Client: A lysine projects from a helix of my target, close to an exposed strand edge. The protein is HypA, the hydrogenase maturation nickel metallochaperone from an Acidimicrobiia bacterium.

Target: MHEQSLVDDLVRKAKDAAFAEGATGVAGVHVTLGAMSHLSAEVLTEAFQRATHGSLLEGAELVIDVTSAIDDPHAQSVILTAVDVVV

Starting 92-residue minibinder: NGKKIKRRKPIITMRYPLLKSEEEKKKFEEIRKILEEILEEVKGDEEKKELREAAEKLLRAANIILENYEEWLKNGGKPIYEEEYGELEEIQ

Co-folded model of the target and the binder:
């Protein structure tokens, strides 16, 4: 399923950002879901919890913004917009 | 004390097209043509402003959907990743 691959990529990129900062933890991960991205907030939350279990990101707040405009250039996108790292 | 929370903005956009086949593309091209016909039929008709605006929005969406499919094909049938990095912000 493409959805799990997207979430795995998200988690990997968030981990990379945290490691680049020498972080001791991750407080938050911010994601925007396009209106036609095929990824719901509920599916993302469940998959994120599974993908981060036992890792630096476990327990991080997942902040999701879901857009509604079908004519947005990013309507088919999933965007990692920020990672809040504890240093 | 001594602990800081910093916001890293590794803005990473992952795009995956709605359309996965030439057959689906052809159907959406037909949809685009129908929307263009509607726009021509209601051109200048003040009483159909809301229909015109809806058709314009749908046409923009159809064009984006078709463009994303073509970009996906040019990328060898793989998702498109774009990365931008902003400055680190201290938020606590």
């Amino acid at each position: 399923m493409h959805e799990q691959s997207l979430v795995d990529d998200l988690v990997r990129k968030a981990k990379d950002a945290a490691f680049a900062e020498g972080a001791t933890g991750v407080a938050g991960v911010h994601v925007t879901l396009g209106a036609m991205s095929h990824l719901s907030a509920e599916v993302l939350t469940e998959a994120f919890q599974r993908a981060t279990h036992g890792s630096l990101l476990e327990g991080a707040e997942l902040v999701i913004d879901v857009t509604s405009a079908i004519d947005d250039p990013h309507a088919q996108s999933v965007i990692l917009t920020a990672v809040d790292v504890v240093v | 004390n001594g602990k800081k929370i910093k916001r890293r903005k590794p803005i990473i956009t992952m795009r995956y097209p709605l359309l996965k086949s030439e057959e689906e593309k052809k159907k959406f091209e037909e949809i685009r043509k129908i929307l263009e016909e509607i726009l021509e039929e209601v051109k200048g008709d003040e009483e159909k402003k809301e229909l015109r605006e809806a058709a314009e929005k749908l046409l923009r969406a159809a064009n984006i959907i078709l463009e994303n499919y073509e970009e996906w094909l040019k990328n060898g049938g793989k998702p498109i990743y774009e990365e931008e990095y902003g400055e680190l912000e201290e938020i606590q």

Consultant: That is the target's Lys13. All the structures and outcomes here are computed, not measured. Each step changes the binder and is compared with the best design so far.

Client: What do Ile12→Arg in the first strand and Ala61→Glu in the second helix do?

Consultant: The model makes binding far less likely. Ile12 originally lies against target Lys13 and Leu80, and Ala61 against Ile70 and Asp71; afterwards no reliable pose emerges. Each new charge would meet a like charge, a plausible cause.

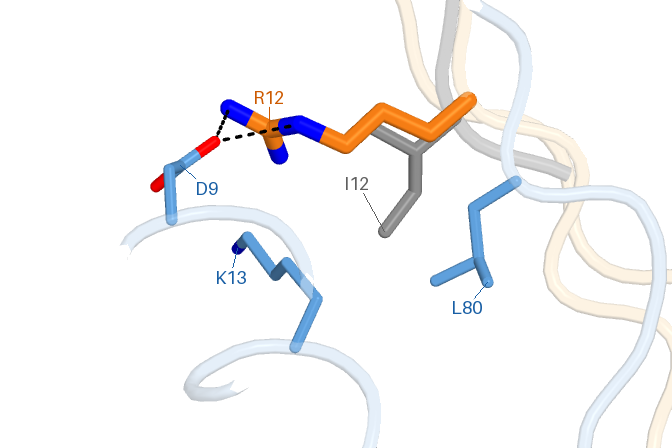
Ile12→Arg near target Asp9, Lys13 and Leu80, with the old side chain gray, the new orange and target residues blue. Dashes in these pictures mark polar contacts in a single prediction; the text follows the consensus of the predictions, so the two can differ.

Client: And Lys4→Phe, Lys6→Tyr and Leu18→Ile?

Consultant: Predicted binding hardly moves. Positions 4 and 6 still pair with target Val87 and Val85 through backbone hydrogen bonds, which many side chains allow. Loop residue 18 keeps its contacts with target Met36 and Gln76.

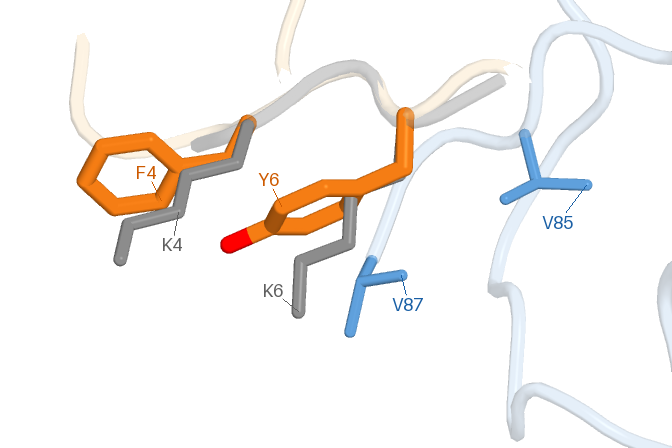
Lys4→Phe and Lys6→Tyr beside target Val85 and Val87.

Client: What about Ala61→Val with Pro79→Phe, in a loop?

Consultant: That design is less likely to bind, by the model. Val61 adds target Met36 and Phe79 reaches target Leu6, while binder Leu18 stops packing against Gln76. The extra bulk may disturb the fit.

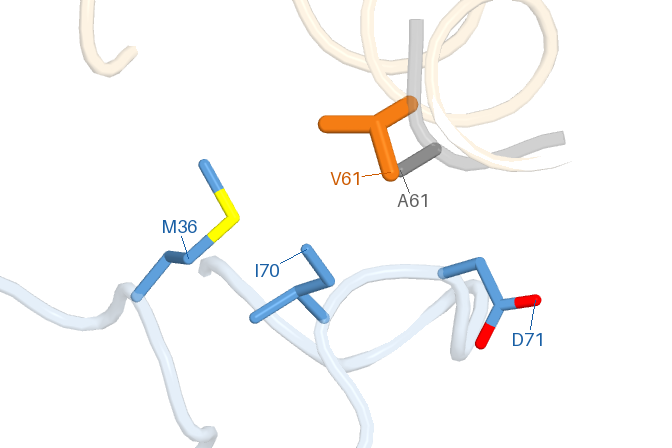
Ala61→Val with target Met36, Ile70 and Asp71.

Client: Suppose the first strand takes Ile5→Ala, Arg7→Met and Arg8→Gln?

Consultant: The model finds binding about as likely. The strand slips by one residue: Ala5 now pairs with target Val85, and Met7 inherits Arg8's place at Val83. Arginine salt bridges to target Asp84 and Glu21 disappear, but the new alignment may compensate.

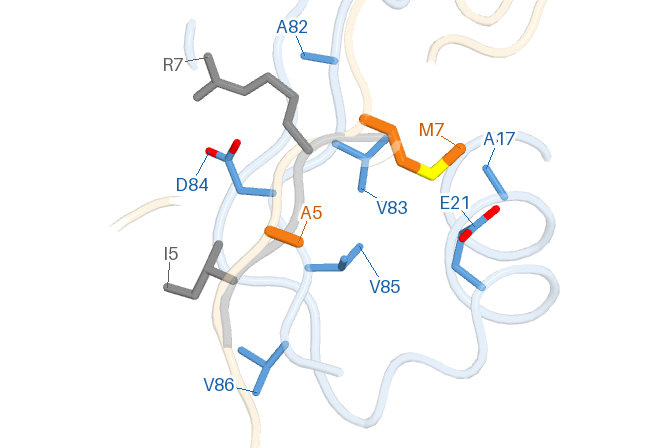
Ile5→Ala and Arg7→Met near target Glu21, Val83 and Val85.

Client: How do Lys57→Arg and Arg60→Glu fare in the second helix?

Consultant: Binding becomes less likely in the model. Arg57 takes over Arg60's salt bridge to target Asp71, but Glu60 puts a negative charge beside that aspartate. Repulsion probably outweighs the replacement bridge.

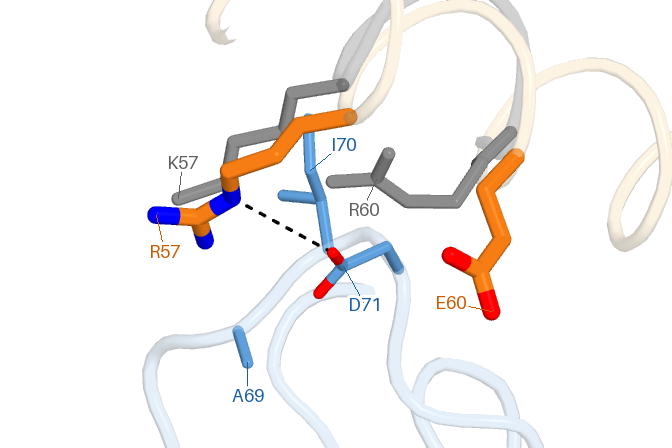
Lys57→Arg and Arg60→Glu around target Ile70 and Asp71.

Client: And Ile12→Phe with Leu18→His?

Consultant: The predicted chance of binding holds steady. Phe12 keeps target Lys13 and Leu80 and adds Leu10, suggesting room for a larger hydrophobic group. His18 trades target Gln76 for hydrogen bonds to His38 and the Met36 backbone.

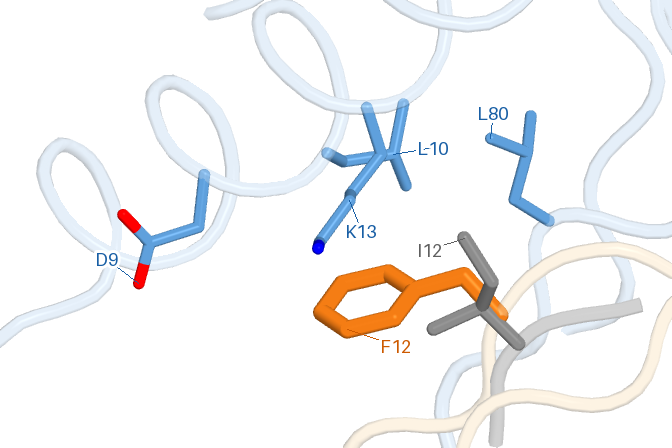
Ile12→Phe among target Leu10, Lys13 and Leu80.

Client: What of Lys6→Trp, Arg8→Met and Ile11→Tyr?

Consultant: Binding is about as likely, by the model, so we still have the starting design. Trp6 repeats lysine's contacts, and Tyr11 makes a backbone bond to target Leu80. Met8 loses the salt bridge but still lies against target Ala17 and Glu21, so that charge seems dispensable.

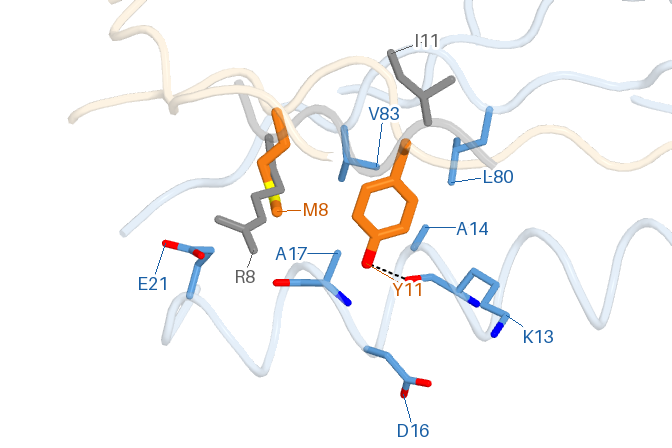
Arg8→Met and Ile11→Tyr near target Ala17, Glu21 and Leu80.

Client: Further along that strand, Met14→Trp and Tyr16→Glu?

Consultant: The model says this is more likely to bind, and both changes carry forward. Like methionine, Trp14 touches target Leu6 and Leu10, but its broad ring also reaches Lys13 and Leu80 and hydrogen-bonds to Asp9. Position 16 leaves target His2 for His38 and gains a backbone bond to Gln76. Either change could contribute.

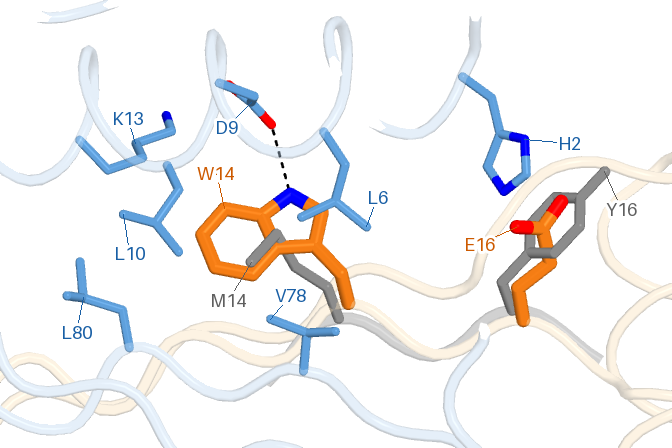
Met14→Trp and Tyr16→Glu with target His2, Leu6, Asp9, Leu10 and Leu80.

Client: Then Glu16→Lys with Pro17→Val, where the strand ends?

Consultant: Modelled binding turns less likely. Lys16 moves from target His38 to Ser37, while position 17 loses its backbone bond to His38. Binder Leu18 and Asn68 also lose contacts with Gln76, so the loop may be displaced.

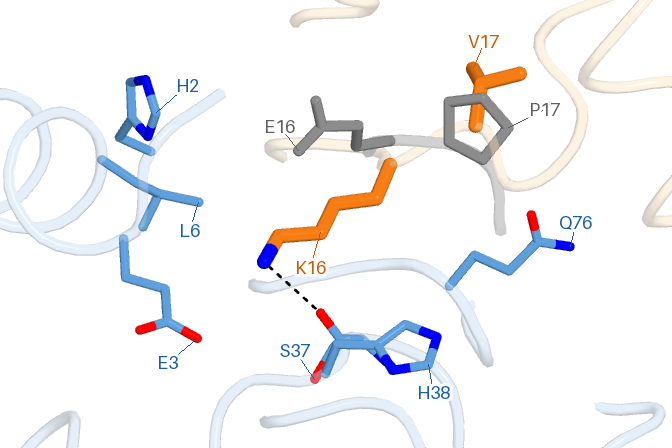
Glu16→Lys and Pro17→Val near target Ser37, His38 and Gln76.

Client: What about Arg15→Tyr, with Glu83→Val in the second strand?

Consultant: This one is far less likely to bind, the model says. Tyr15 settles against target Ser77, which arginine only grazes, but Val83 cannot form glutamate's salt bridge to Lys13. Binder Tyr81 loses its bond to Lys13 too, and backbone bonds to target Gln76 and His38 vanish. The combined losses may explain it.

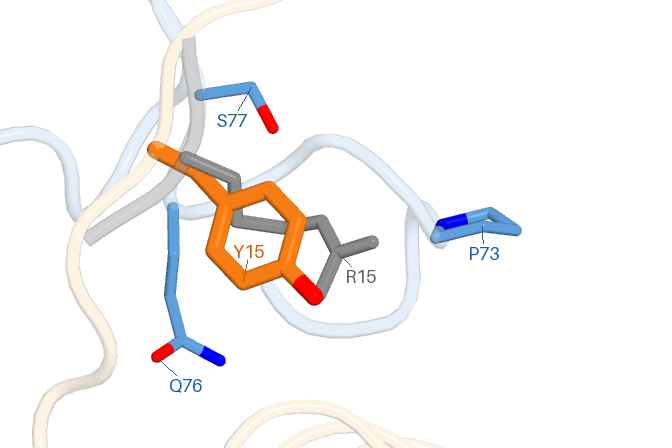
Arg15→Tyr beside target Pro73, Gln76 and Ser77.

Client: And Lys6→Leu with Pro17→Tyr?

Consultant: By the model, binding is less likely. Leu6 keeps lysine's contacts, whereas Tyr17 loses the bond to target His38, and the binder's second helix releases Pro73 and Gln76. That resembles the Val17 design, pointing toward position 17.

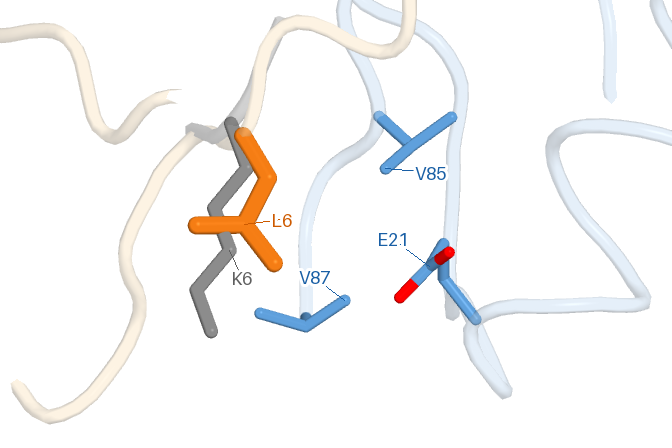
Lys6→Leu near target Glu21, Val85 and Val87.

Client: How about Arg7→Met with Thr13→Asn?

Consultant: The predicted likelihood of binding falls sharply. Asn13 gains hydrogen bonds to target His74 and Ser77, but Met7 gives up His30, Ala82 and Asp84, and pairing with Val87 is lost. Unlike the earlier Met7, it finds no substitute site, which may be the difference.

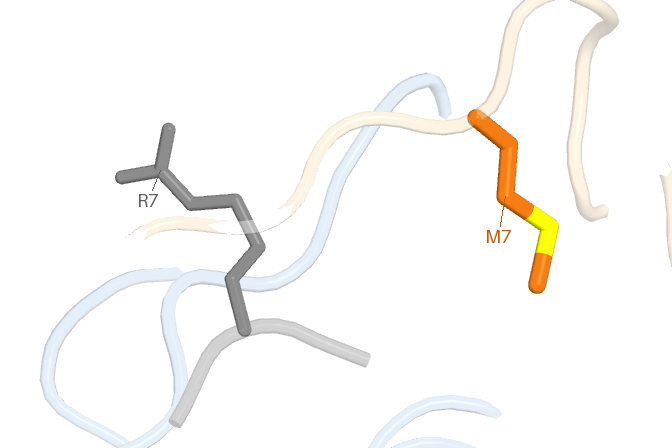
Arg7→Met, with the old binder laid onto the new pose and no target residue close enough to draw.

Client: What happens with Lys6→Leu and Pro10→Leu?

Consultant: Binding is more likely in the model, and both stay. Position 6 keeps the same contacts. Binder Leu10 touches fewer residues than proline but gains a backbone bond to target Thr81. Proline has no amide hydrogen to donate, so replacing it plausibly completes the strand pairing.

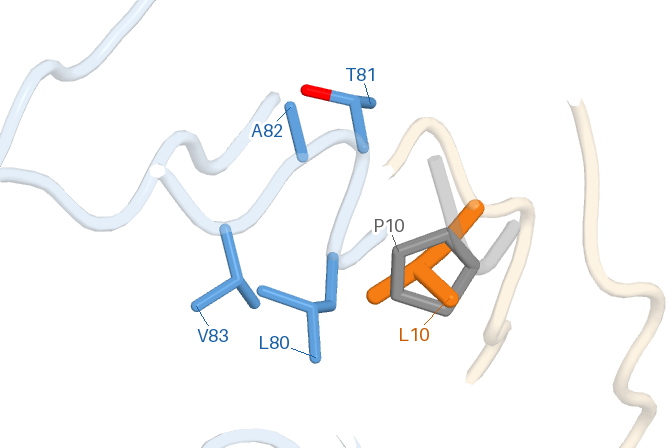
Pro10→Leu along target Leu80, Thr81, Ala82 and Val83.

Client: And Leu10→Met, Ile11→Lys and Leu18→Ile?

Consultant: The model rates this more likely to bind, making it the best design so far. Flexible Met10 keeps the backbone bond and spreads from target Leu80 to Val83. Lys11 hydrogen-bonds to target His74, which isoleucine doesn't reach, while Ile18 preserves leucine's contacts. The credit can't be divided.

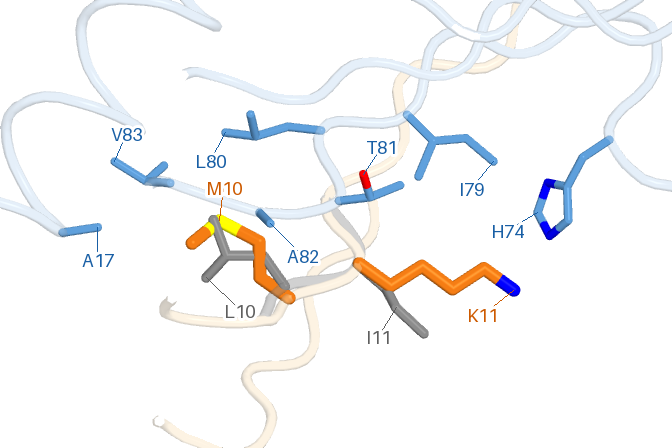
Leu10→Met and Ile11→Lys with target His74, Leu80, Thr81 and Val83.

Client: What about Arg7→Leu, plus Tyr81→Asp and Leu88→Asn in the second strand?

Consultant: That is far less likely to bind, by the model. Leu7 keeps target Ala82 but loses the polar links to His30 and Asp84. Asp81 lets go of target Lys13 despite its opposite charge, and Asn88 leaves Glu21. Any of these losses could matter.

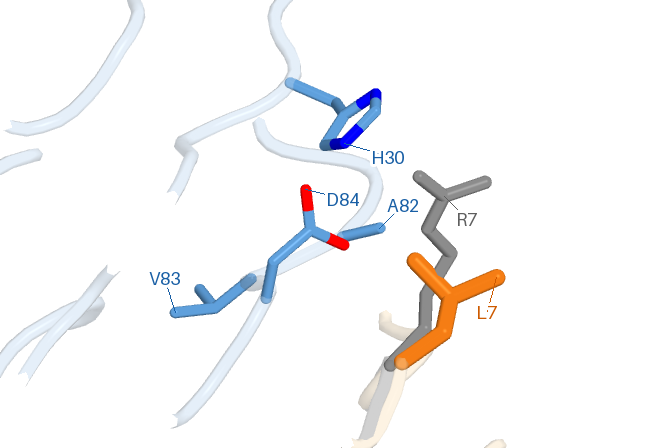
Arg7→Leu near target His30, Ala82 and Asp84.

Client: And Pro17→Ser with Tyr85→Asp?

Consultant: The model sees no real difference. Both positions are marginal: by now Pro17 only brushes target Gln76, as does serine, and Asp85 loses a faint touch on Lys13. Binder Glu83's salt bridge also goes, so it alone seems inessential.

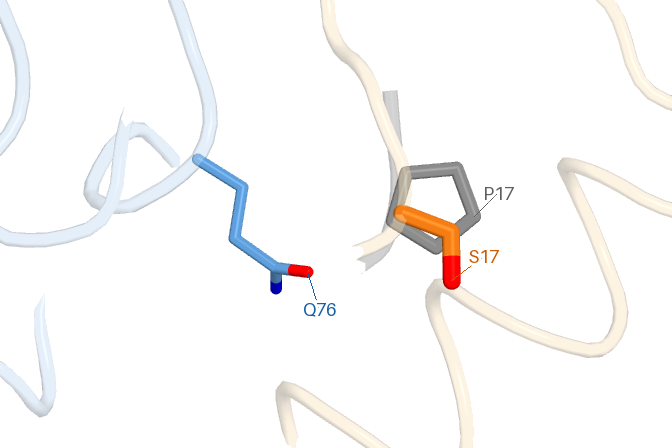
Pro17→Ser beside target Gln76.

Client: What do Leu6→Lys, Ile12→Phe and Trp14→Leu give?

Consultant: A design the model considers less likely to bind. Lys6 keeps its contacts and Phe12 adds target Leu10, but Leu14 retains only Leu6 and the Val78 backbone bond. Since Lys6 and Phe12 appear tolerated earlier, losing tryptophan is the likeliest cause.

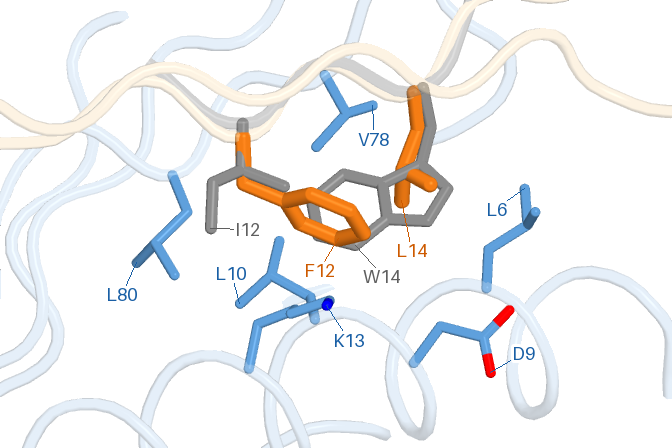
Ile12→Phe and Trp14→Leu among target Leu6, Asp9, Leu10, Lys13 and Leu80.

Client: And Lys9→Tyr with Tyr85→Phe?

Consultant: Binding stays about as likely in the prediction. Position 9 merely skims target Thr81 and Ala82 either way, and Phe85 has no lasting contact.

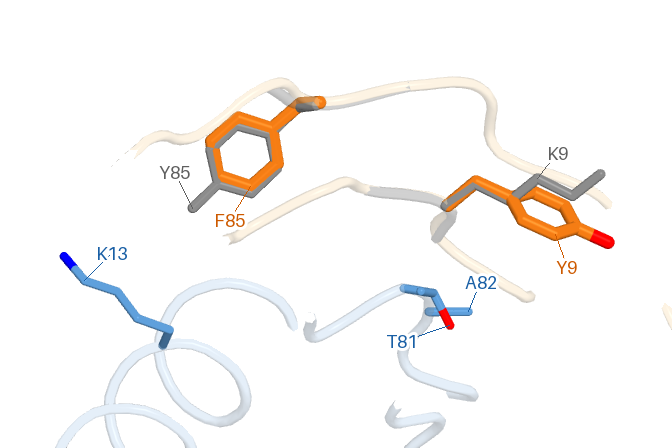
Lys9→Tyr and Tyr85→Phe near target Lys13, Thr81 and Ala82.

Client: Which design comes out best overall?

Consultant: The one carrying Lys6→Leu, Pro10→Met, Ile11→Lys, Met14→Trp, Tyr16→Glu and Leu18→Ile. By the model, it is far more likely to bind than the start, with a confidently predicted interface.

Final design: NGKKILRRKMKITWREPILKSEEEKKKFEEIRKILEEILEEVKGDEEKKELREAAEKLLRAANIILENYEEWLKNGGKPIYEEEYGELEEIQ

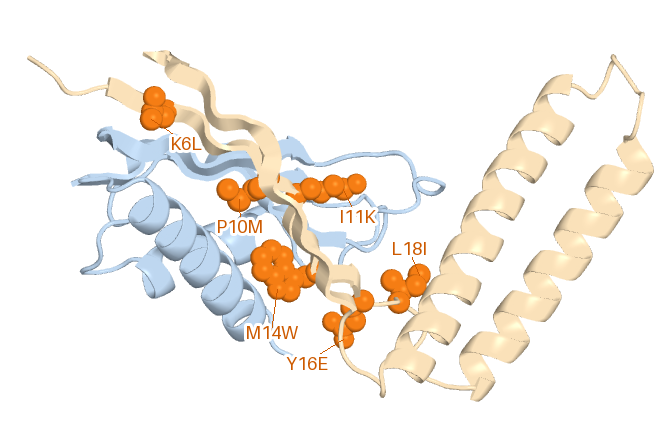
The final complex, with the target pale blue, the binder pale orange and side chains that differ from the start as orange spheres.

Client: So what does this target want?

Consultant: The predictions favor a binder strand paired along target Gln76 to Val87, with a backbone donor at binder position 10, preferably methionine. They favor a hydrophobic residue at 12 and tryptophan at 14, between the target's helix and Leu80. Among polar partners, they favor Arg7 facing target His30 and Asp84, Arg60 facing Asp71 and Tyr81 facing Lys13, with Lys11 and Glu16 as possible helpers. Binder positions 4, 6, 9 and 85 look permissive.

They disfavor like charges beside target Lys13 or Asp71, bulkier residues at binder positions 17 and 61, and stripping away several polar contacts together. Because the changes come in groups, each single-position preference remains an inference.